Side-chain edits in an antibody Fv directed at ribosomal protein uS8

The target is small ribosomal subunit protein uS8 from Phocaeicola vulgatus.

Target sequence: MTDPIADYLTRLRNAISAKHRVVEVPASNLKKEITKILFDKGYILNYKFVEDGPQGTIKVALKYDSVNKVNAIKKLIRVSTPGLRKYTGYKDMPRVINGLGIAIISTSKGVMTNKEAAELKIGGEVLCYVY

Starting Fv, numbered sequentially along each chain: VH: EVQLVESGGGLVQPGRSLRLSCAASGFDIDEVDINWVRQAPGKGLEWVSGISGELRSASYADSVQGRFTISRDNGKNSLYLQMNSLRAEDTALYFCAKTTNKPGFPHAMDVWGQGTMVTVSS VL: QSELTQPRSVSGSPGQSVTISCTGSSSNIGAGNLVHWYQQHPGKAPKLLISGNSRASSGVPDRFSGSKSGNTASLTISGLQAEDEADYYCQSKERKEDTLVFGTGTDVTVL

Structure prediction before any mutation:
């Protein structure tokens, strides 16, 4: 089984390693929600959802320091996979790099950060870590 | 080294237009988000508009939506604010400010210009 | 458009600690967005001091620290000095896409 989220994270990692300014991936609702969180939390410069077919495309503008050119994303870690799902309750929310990173959680109320899920007192599937 | 210099301010009558410029040096203007922030005399800071470096997505405060247009010219490494239908309440010192791309500093503005004064009065 | 609420002024004697509050809503600070703090001396452009709980640069004295709980962020100046007399603004991201919001500003006076 293909893991579309792992594929998305890999494309981001490869583009970062190659110092690309923009990366394009096939869209899905889950990828779009992850992308919005990456932008809101300052890991990417910007994004655009392009309606160029039935699936559509996500364009992500990567964020590099203006002086040392280091990307704002240090690591992207896939957590829950089709082969091994990972869930958490709100009392057991992971702390990513002592609160300096985020976990992206799929919940009954939508896709959100570990902090947001904890404030709403809901759990869900841990999709990835970002720091 | 990294600098932003605003220009184009002045005295204008209500209902008229004015265009502000912000010249960037020491970095490429399309690599960061850049914002216009204004400060009325004796008042606090108010975010006005911002534009992303790549993909050129622009956003505006409700108070200026539909009247102001932000744009950039990468060839001149410059940011612009076209201000139409000016009102007295638009009177302010207008700053250009870039966001840092430093990890962990989302939407923080680390370099500011000196500002350019816009006065809207009859 | 929403604002972040700050006290109009705070004051302290040299060496004392002062704390400036910045209260937002579930659409900005309460949504988990970081809060940034700016110092502005008269006639000068704002200067970024703090983002979240981190100093913006080594040039920012370590007597400045930031914290956040719920809808409220705080800037603490430990060991207040005369040069800390300035206006201070908080800033965060609003839930509306690409929209930023500033606090109402706080005048810090050193007695």
């Amino acid at each position: 089984m293909t893991d579309p989220i792992a594929d998305y994270l890999t494309r981001l990692r490869n583009a970062i390693s190659a110092k690309h300014r923009v990366v394009e991936v096939p869209a899905s609702n889950l990828k779009k929600e992850i992308t919005k969180i990456l932008f809101d939390k300052g890991y990417i410069l910007n994004y655009k959802f392009v309606e160029d077919g039935p699936q559509g495309t996500i364009k992500v503008a990567l964020k590099y320091d203006s002086v040392n050119k280091v990307n704002a994303i240090k690591k992207l870690i896939r957590v829950s996979t089709p082969g091994l799902r990972k869930y958490t309750g709100y009392k057991d929310m992971p702390r990513v790099i002592n609160g300096l990173g985020i976990a992206i959680i799929s919940t009954s109320k939508g896709v959100m950060t570990n902090k947001e899920a904890a404030e709403l007192k809901i759990g869900g599937e841990v999709l990835c870590y970002v720091y | 080294e990294v600098q932003l210099v605003e220009s184009g301010g002045g005295l204008v009558q209500p209902g008229r237009s004015l265009r502000l410029s912000c010249a960037a040096s020491g970095f490429d203007i399309d690599e960061v988000d850049i914002n216009w922030v204004r400060q009325a005399p004796g008042k606090g800071l108010e975010w006005v508009s911002g534009i992303s470096g790549e993909l050129r997505s622009a956003s505006y405060a409700d108070s200026v939506q539909g009247r102001f247009t932000i744009s950039r010219d990468n060839g001149k490494n410059s940011l612009y604010l076209q201000m139409n239908s000016l009102r007295a309440e638009d009177t302010a010192l207008y700053f250009c400010a870039k966001t840092t791309n430093k990890p962990g500093f989302p939407h923080a503005m680390d370099v500011w210009g000196q500002g350019t004064m816009v006065t809207v009065s009859s | 458009q929403s604002e972040l609420t700050q006290p109009r002024s705070v004051s302290g004697s040299p060496g004392q600690s002062v704390t400036i509050s910045c209260t937002g809503s579930s659409s900005n600070i309460g949504a988990g967005n970081l809060v940034h703090w700016y110092q502005q001396h008269p006639g000068k452009a704002p200067k970024l001091l703090i983002s979240g709980n981190s100093r913006a640069s080594s040039g920012v004295p370590d007597r400045f620290s930031g914290s956040k709980s719920g809808n409220t962020a705080s800037l603490t100046i430990s060991g207040l000095q005369a040069e800390d007399e300035a206006d201070y603004y908080c800033q965060s991201k609003e839930r509306k896409e690409d929209t930023l919001v500033f606090g109402t500003g706080t005048d810090v006076t050193v007695l």

All structures here are computer models, and the effects on binding are predicted from them rather than measured.

The first variant changes heavy-chain Leu55 to Asp and is predicted to bind far less well than the starting design, which serves as the baseline. Leu55, in CDR-H2, rests against target Tyr47, Lys59 and Ala61 on a stretch of β-strands. With Asp, the model finds no reliable binding pose. A likely reason is that a short, charged side chain gives up nonpolar contact and is costly to strip of water. Leu55 stays.

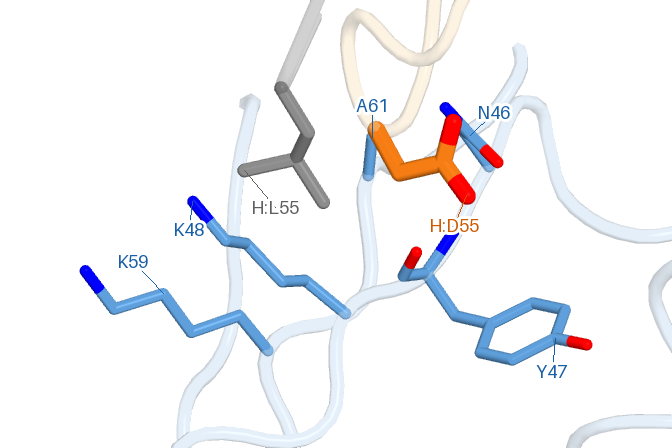
Heavy-chain Leu55 to Asp is overlaid on the baseline pose near target Asn46, Tyr47, Lys59 and Ala61, with the old side chain gray, the new one orange and target residues blue. Dashes in these pictures mark polar contacts in a single prediction; the text goes by what most predictions agree on, which may be fewer bonds.

The next variant combines heavy-chain Leu55 to Tyr with heavy-chain Lys98 to Arg. The predicted effect on binding is strongly detrimental. Tyr puts a large, rigid ring where Leu fitted against the target strands, while Arg keeps the charge of a CDR-H3 residue that only grazes target Ser66. No dependable pose emerges. Crowding at position 55 is plausible, but this pair alone cannot assign the blame, and both edits are dropped.

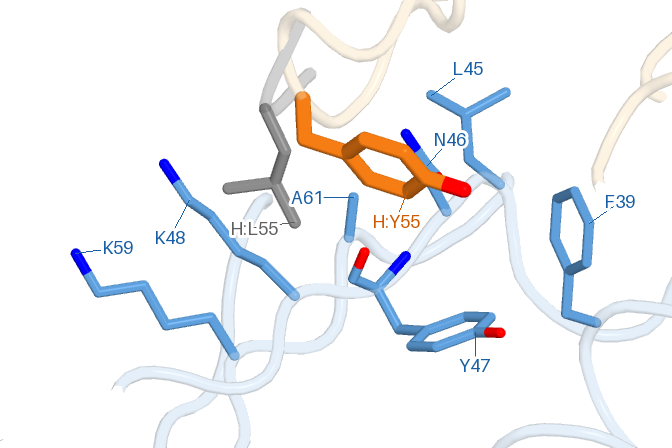
Heavy-chain Leu55 to Tyr is overlaid on the baseline pose near target Asn46, Tyr47, Lys59 and Ala61.

With light-chain Ala31 to Gly and light-chain Asp98 to Asn, the modelled grip on the target loosens greatly. Both original residues are marginal contacts: Ala31 in CDR-L1 brushes target Glu116, and Asp98 in CDR-L3 brushes target Phe39. The variant cannot be placed with confidence, and such faint contacts do not explain why. Added backbone freedom from Gly or the lost charge may disturb the loops. The baseline stands.

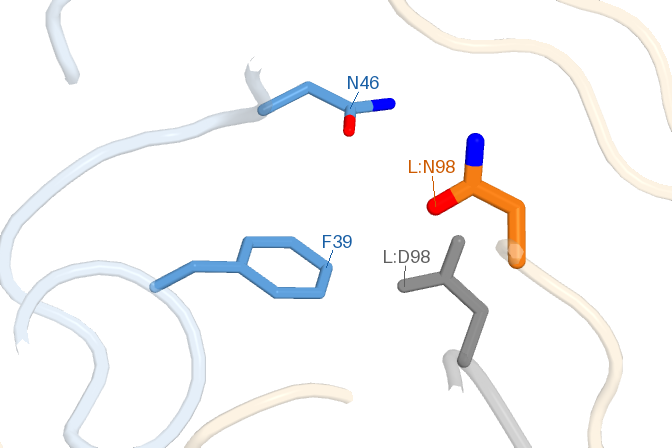
Light-chain Asp98 to Asn is shown with target Phe39 and Asn46.

A variant carrying heavy-chain Glu31 to Asp and heavy-chain His107 to Phe surpasses the baseline in predicted binding. In CDR-H1, the shorter Asp31 keeps the salt bridge to target Arg21 but loses the one to target Lys69. In CDR-H3, His107 lay against target Phe39, whereas Phe107 lies against target Gly42. Heavy-chain Asp30 also loses its bridge to target Arg21, and heavy-chain Pro106 its packing against target Lys41. A less polar ring may suit the backbone exposed at a glycine, but the contacts do not clearly account for the gain, and neither edit is isolated. Both enter the baseline.

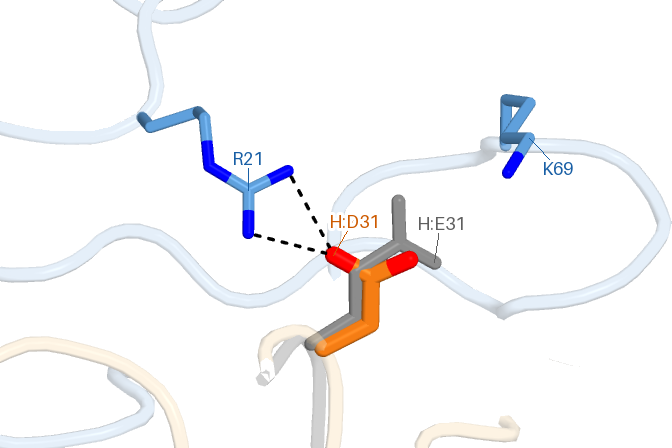
Heavy-chain Glu31 to Asp is shown with target Arg21 and Lys69.

The binder bearing heavy-chain Asp33 to Val is predicted to perform about like the baseline. Either side chain at this CDR-H1 position only skims target Leu45, which may be why exchanging charge for hydrocarbon matters little. Elsewhere, heavy-chain Leu55, Pro103 and Pro106 gain packing against target Val22, Tyr43 and Lys41, respectively, and light-chain Lys68 moves away from the like-charged target Lys115. These shifts bring no clear net benefit, and Asp33 is retained.

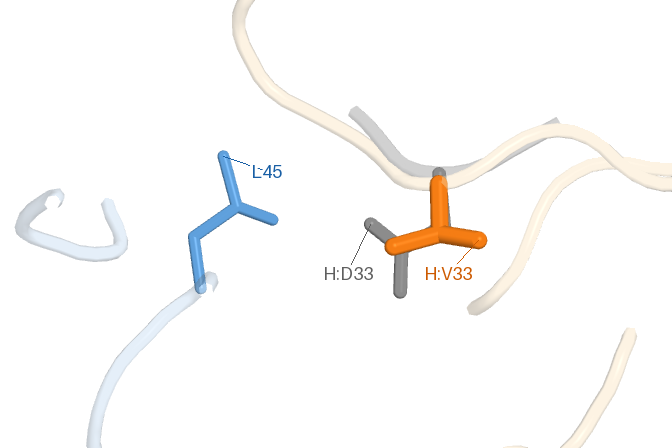
Heavy-chain Asp33 to Val is shown with target Leu45.

Changing light-chain Lys93 to Tyr has a severely detrimental effect on computed binding. Lys93, in CDR-L3, forms a salt bridge with target Asp40, and the Tyr variant has no well-defined pose. A neutral ring cannot replace that charge pairing and may also be too broad for the space. Lys93 stays.

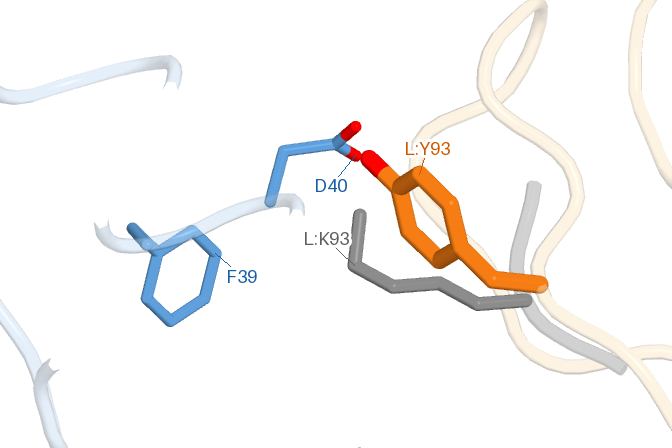
Light-chain Lys93 to Tyr is overlaid on the baseline pose beside target Phe39 and Asp40.

With heavy-chain Pro106 to Ala, the predicted grip loosens sharply. In the baseline this CDR-H3 proline makes only glancing contact with target Lys41 and Gly42, yet without it the model cannot settle on a pose. Its value may lie in the ring, which restricts the backbone and could hold the loop in a shape that fits the target. The edit is set aside.

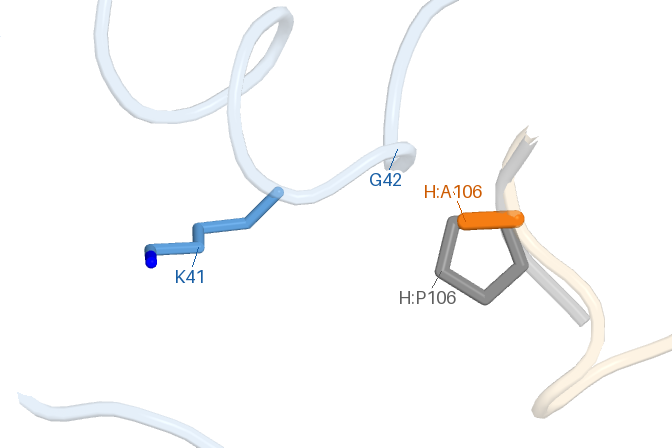
Heavy-chain Pro106 to Ala is overlaid on the baseline pose beside target Lys41 and Gly42.

For the variant with heavy-chain Gly53 to Ala and heavy-chain Phe107 to Asp, predicted binding falls far below the baseline. Gly53 in CDR-H2 just reaches target Leu45, and Phe107 covers target Gly42. The variant yields no trustworthy pose. Ala may crowd or strain its loop, and Asp replaces an aromatic surface with a negative charge in the neighborhood of target Asp40. Either could be responsible, and neither is kept.

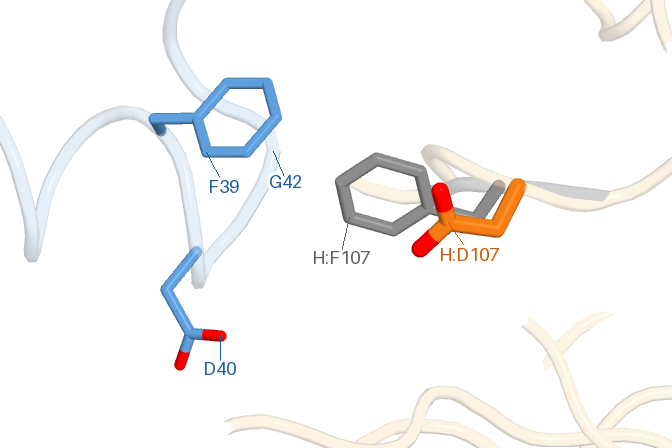
Heavy-chain Phe107 to Asp is overlaid on the baseline pose near target Phe39, Asp40 and Gly42.

The binder bearing heavy-chain Pro106 to Val is predicted to underperform the baseline. Val packs against target Lys41 and Gly42 more fully than Pro did, so extra contact is not sufficient here. The loss is smaller than with Ala, consistent with a β-branched residue making up for some of proline's rigidity through its own restraint or packing. Pro106 remains.

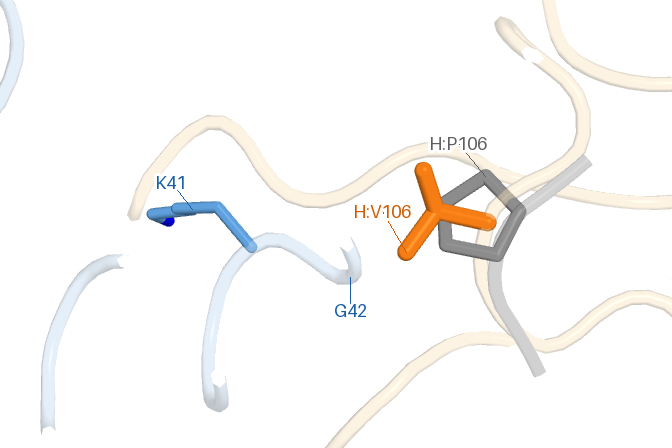
Heavy-chain Pro106 to Val is shown with target Lys41 and Gly42.

The effect of light-chain Glu97 to Lys on predicted binding is favorable. Neither residue at this CDR-L3 position holds a persistent contact with the target, although heavy-chain Pro106 regains its packing against target Lys41. Direct contacts therefore leave the result largely unexplained. Reversing the charge might ease longer-range repulsion, since this loop faces target Asp40. Lys97 joins the baseline.

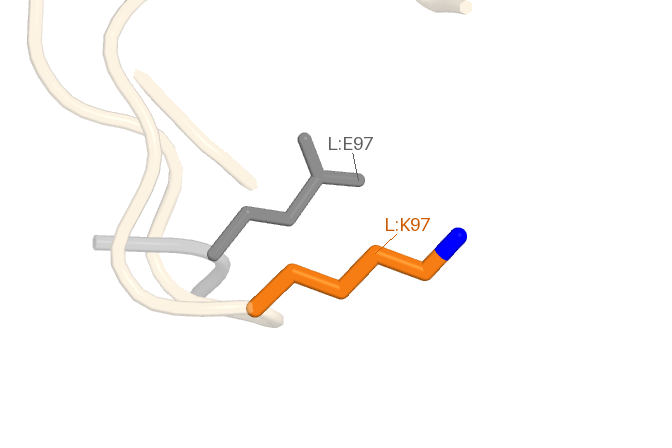
Light-chain Glu97 to Lys is shown, with no target residue near enough to draw.

With heavy-chain Glu54 to Asp and heavy-chain Phe107 to Gln, the computed grip loosens greatly. Asp54 in CDR-H2 keeps the salt bridge to target Arg21 but loses contact with target Ala61 and a backbone hydrogen bond to target Asn46. Gln107 meets target Phe39 and Leu45, where the ring in this baseline met target Phe39 and Asp40. The pose shifts, parting heavy-chain Ser52 from target Asn46 and removing the packing of heavy-chain Asn101 against target Tyr64. New hydrogen bonds from heavy-chain Asp33 and Lys102 to target Asn46 and Lys63 apparently do not compensate. The edits cannot be judged separately, and both are dropped.

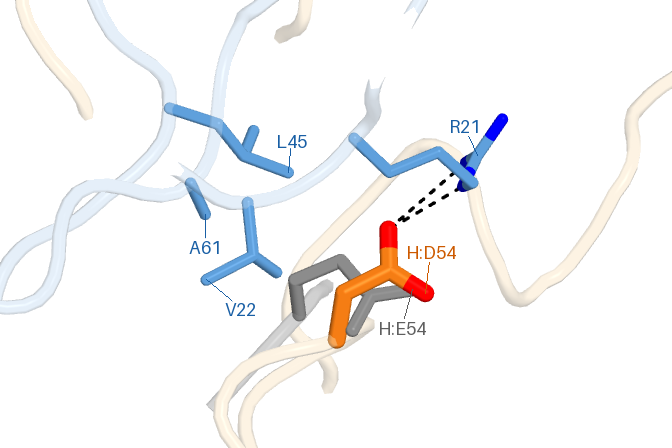
Heavy-chain Glu54 to Asp is shown with target Arg21, Val22, Leu45 and Ala61.

A variant with heavy-chain Asn101 to Met and light-chain Asp98 to Leu trails the baseline in predicted binding. Met101 in CDR-H3 still lies along target Lys63 and Tyr64 and extends to target Asp65, but it lacks the amide that hydrogen-bonded to the Tyr64 backbone. Leu98 contacts target Phe39, as Asp did. Heavy-chain Pro103 gains contact with target Tyr43, and light-chain Lys97 bonds to the backbone of target Tyr47. The lost amide bond may outweigh these gains, though Leu98 could contribute. The baseline is unchanged.

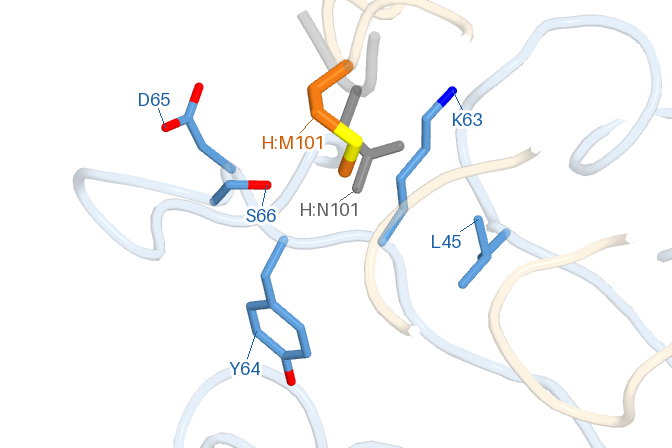
Heavy-chain Asn101 to Met is shown with target Lys63, Tyr64 and Asp65.

The binder bearing heavy-chain Leu55 to Tyr as its only edit is predicted to do far worse than the baseline. Leu55 nestles among target Asn46, Tyr47, Lys59 and Ala61, and Tyr again leaves the pose unresolved. This time the edit is isolated, supporting the idea that a large ring projecting from this position does not fit. It is not carried forward.

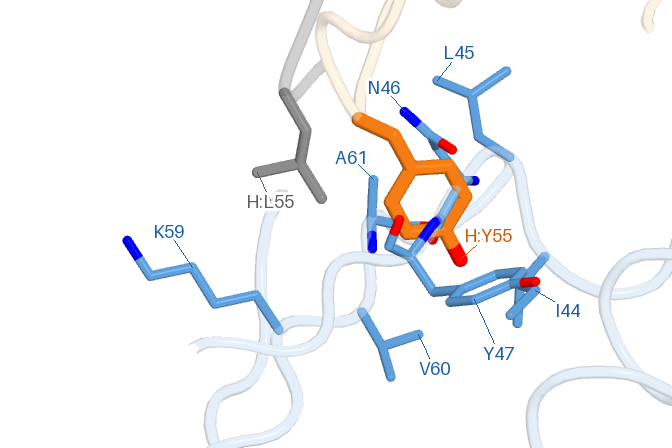
Heavy-chain Leu55 to Tyr is overlaid on the baseline pose among target Asn46, Tyr47, Lys59 and Ala61.

Together, heavy-chain Glu54 to Trp and heavy-chain Leu55 to Asn have a favorable effect on predicted binding. Trp54 gives up the salt bridge to target Arg21 and spreads across target Val22, Asn46, Tyr47, Lys48, Lys59 and Ala61, including the surface Leu55 covered. Asn55 sits against target Asn46 and Lys48 and hydrogen-bonds to the backbone of target Tyr47. Heavy-chain Asp30 regains its bridge to target Arg21, heavy-chain Gly53 makes a backbone hydrogen bond to target Asn46, and the packing of heavy-chain Ser52 moves from target Asn46 to Phe39. Heavy-chain Asp31 loses a bridge to target Lys69 present in the baseline, and heavy-chain Pro106 draws back from target Lys41. The edits appear to divide the work, with Trp supplying the packing and freeing position 55 for a polar bond, although neither is tested alone. Both are kept.

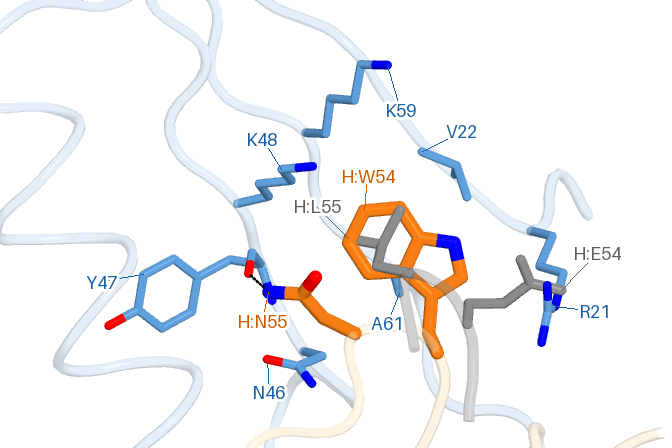
Heavy-chain Glu54 to Trp and Leu55 to Asn are shown with target Arg21, Val22, Asn46, Tyr47, Lys48, Lys59 and Ala61.

This variant is the best of the series and is predicted to bind far better than the starting design, with a confidently modelled interface. It carries heavy-chain Asp31, Trp54, Asn55 and Phe107, together with light-chain Lys97.

Final sequence: VH: EVQLVESGGGLVQPGRSLRLSCAASGFDIDDVDINWVRQAPGKGLEWVSGISGWNRSASYADSVQGRFTISRDNGKNSLYLQMNSLRAEDTALYFCAKTTNKPGFPFAMDVWGQGTMVTVSS VL: QSELTQPRSVSGSPGQSVTISCTGSSSNIGAGNLVHWYQQHPGKAPKLLISGNSRASSGVPDRFSGSKSGNTASLTISGLQAEDEADYYCQSKERKKDTLVFGTGTDVTVL

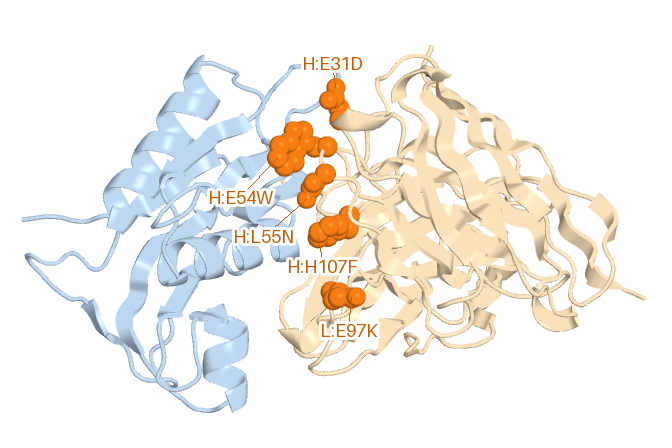
The whole final complex is shown with the target pale blue, the binder pale orange and the side chains that differ from the start as orange spheres.

The predictions favor a binder that covers the target strands around Val22, Tyr47, Lys59 and Ala61 with a hydrophobic side chain, best supplied here by heavy-chain Trp54 beside a neutral, hydrogen-bonding Asn55. Around this patch, the favored design has small heavy-chain residues, Ser52 and Gly53, bonding to target Asn46, and acidic heavy-chain residues 30 and 31 pairing with target Arg21. Its heavy-chain CDR-H3 offers an amide at 101 for the backbone of target Tyr64, proline at 106, and an aromatic ring at 107 against target Asp40 to Gly42. On the light chain, the predictions favor Lys93 facing target Asp40 and Lys over Glu at 97.

They disfavor Asp or Tyr at heavy-chain 55, Ala or Val at heavy-chain 106, and Tyr at light-chain 93. With less certainty, because the edits come in pairs, they also disfavor heavy-chain Ala53, Asp54, Met101 and Asp or Gln at 107, along with light-chain Gly31 and Asn or Leu at 98. A residue that hardly touches the target is not necessarily free to change, and added contact does not by itself improve predicted binding.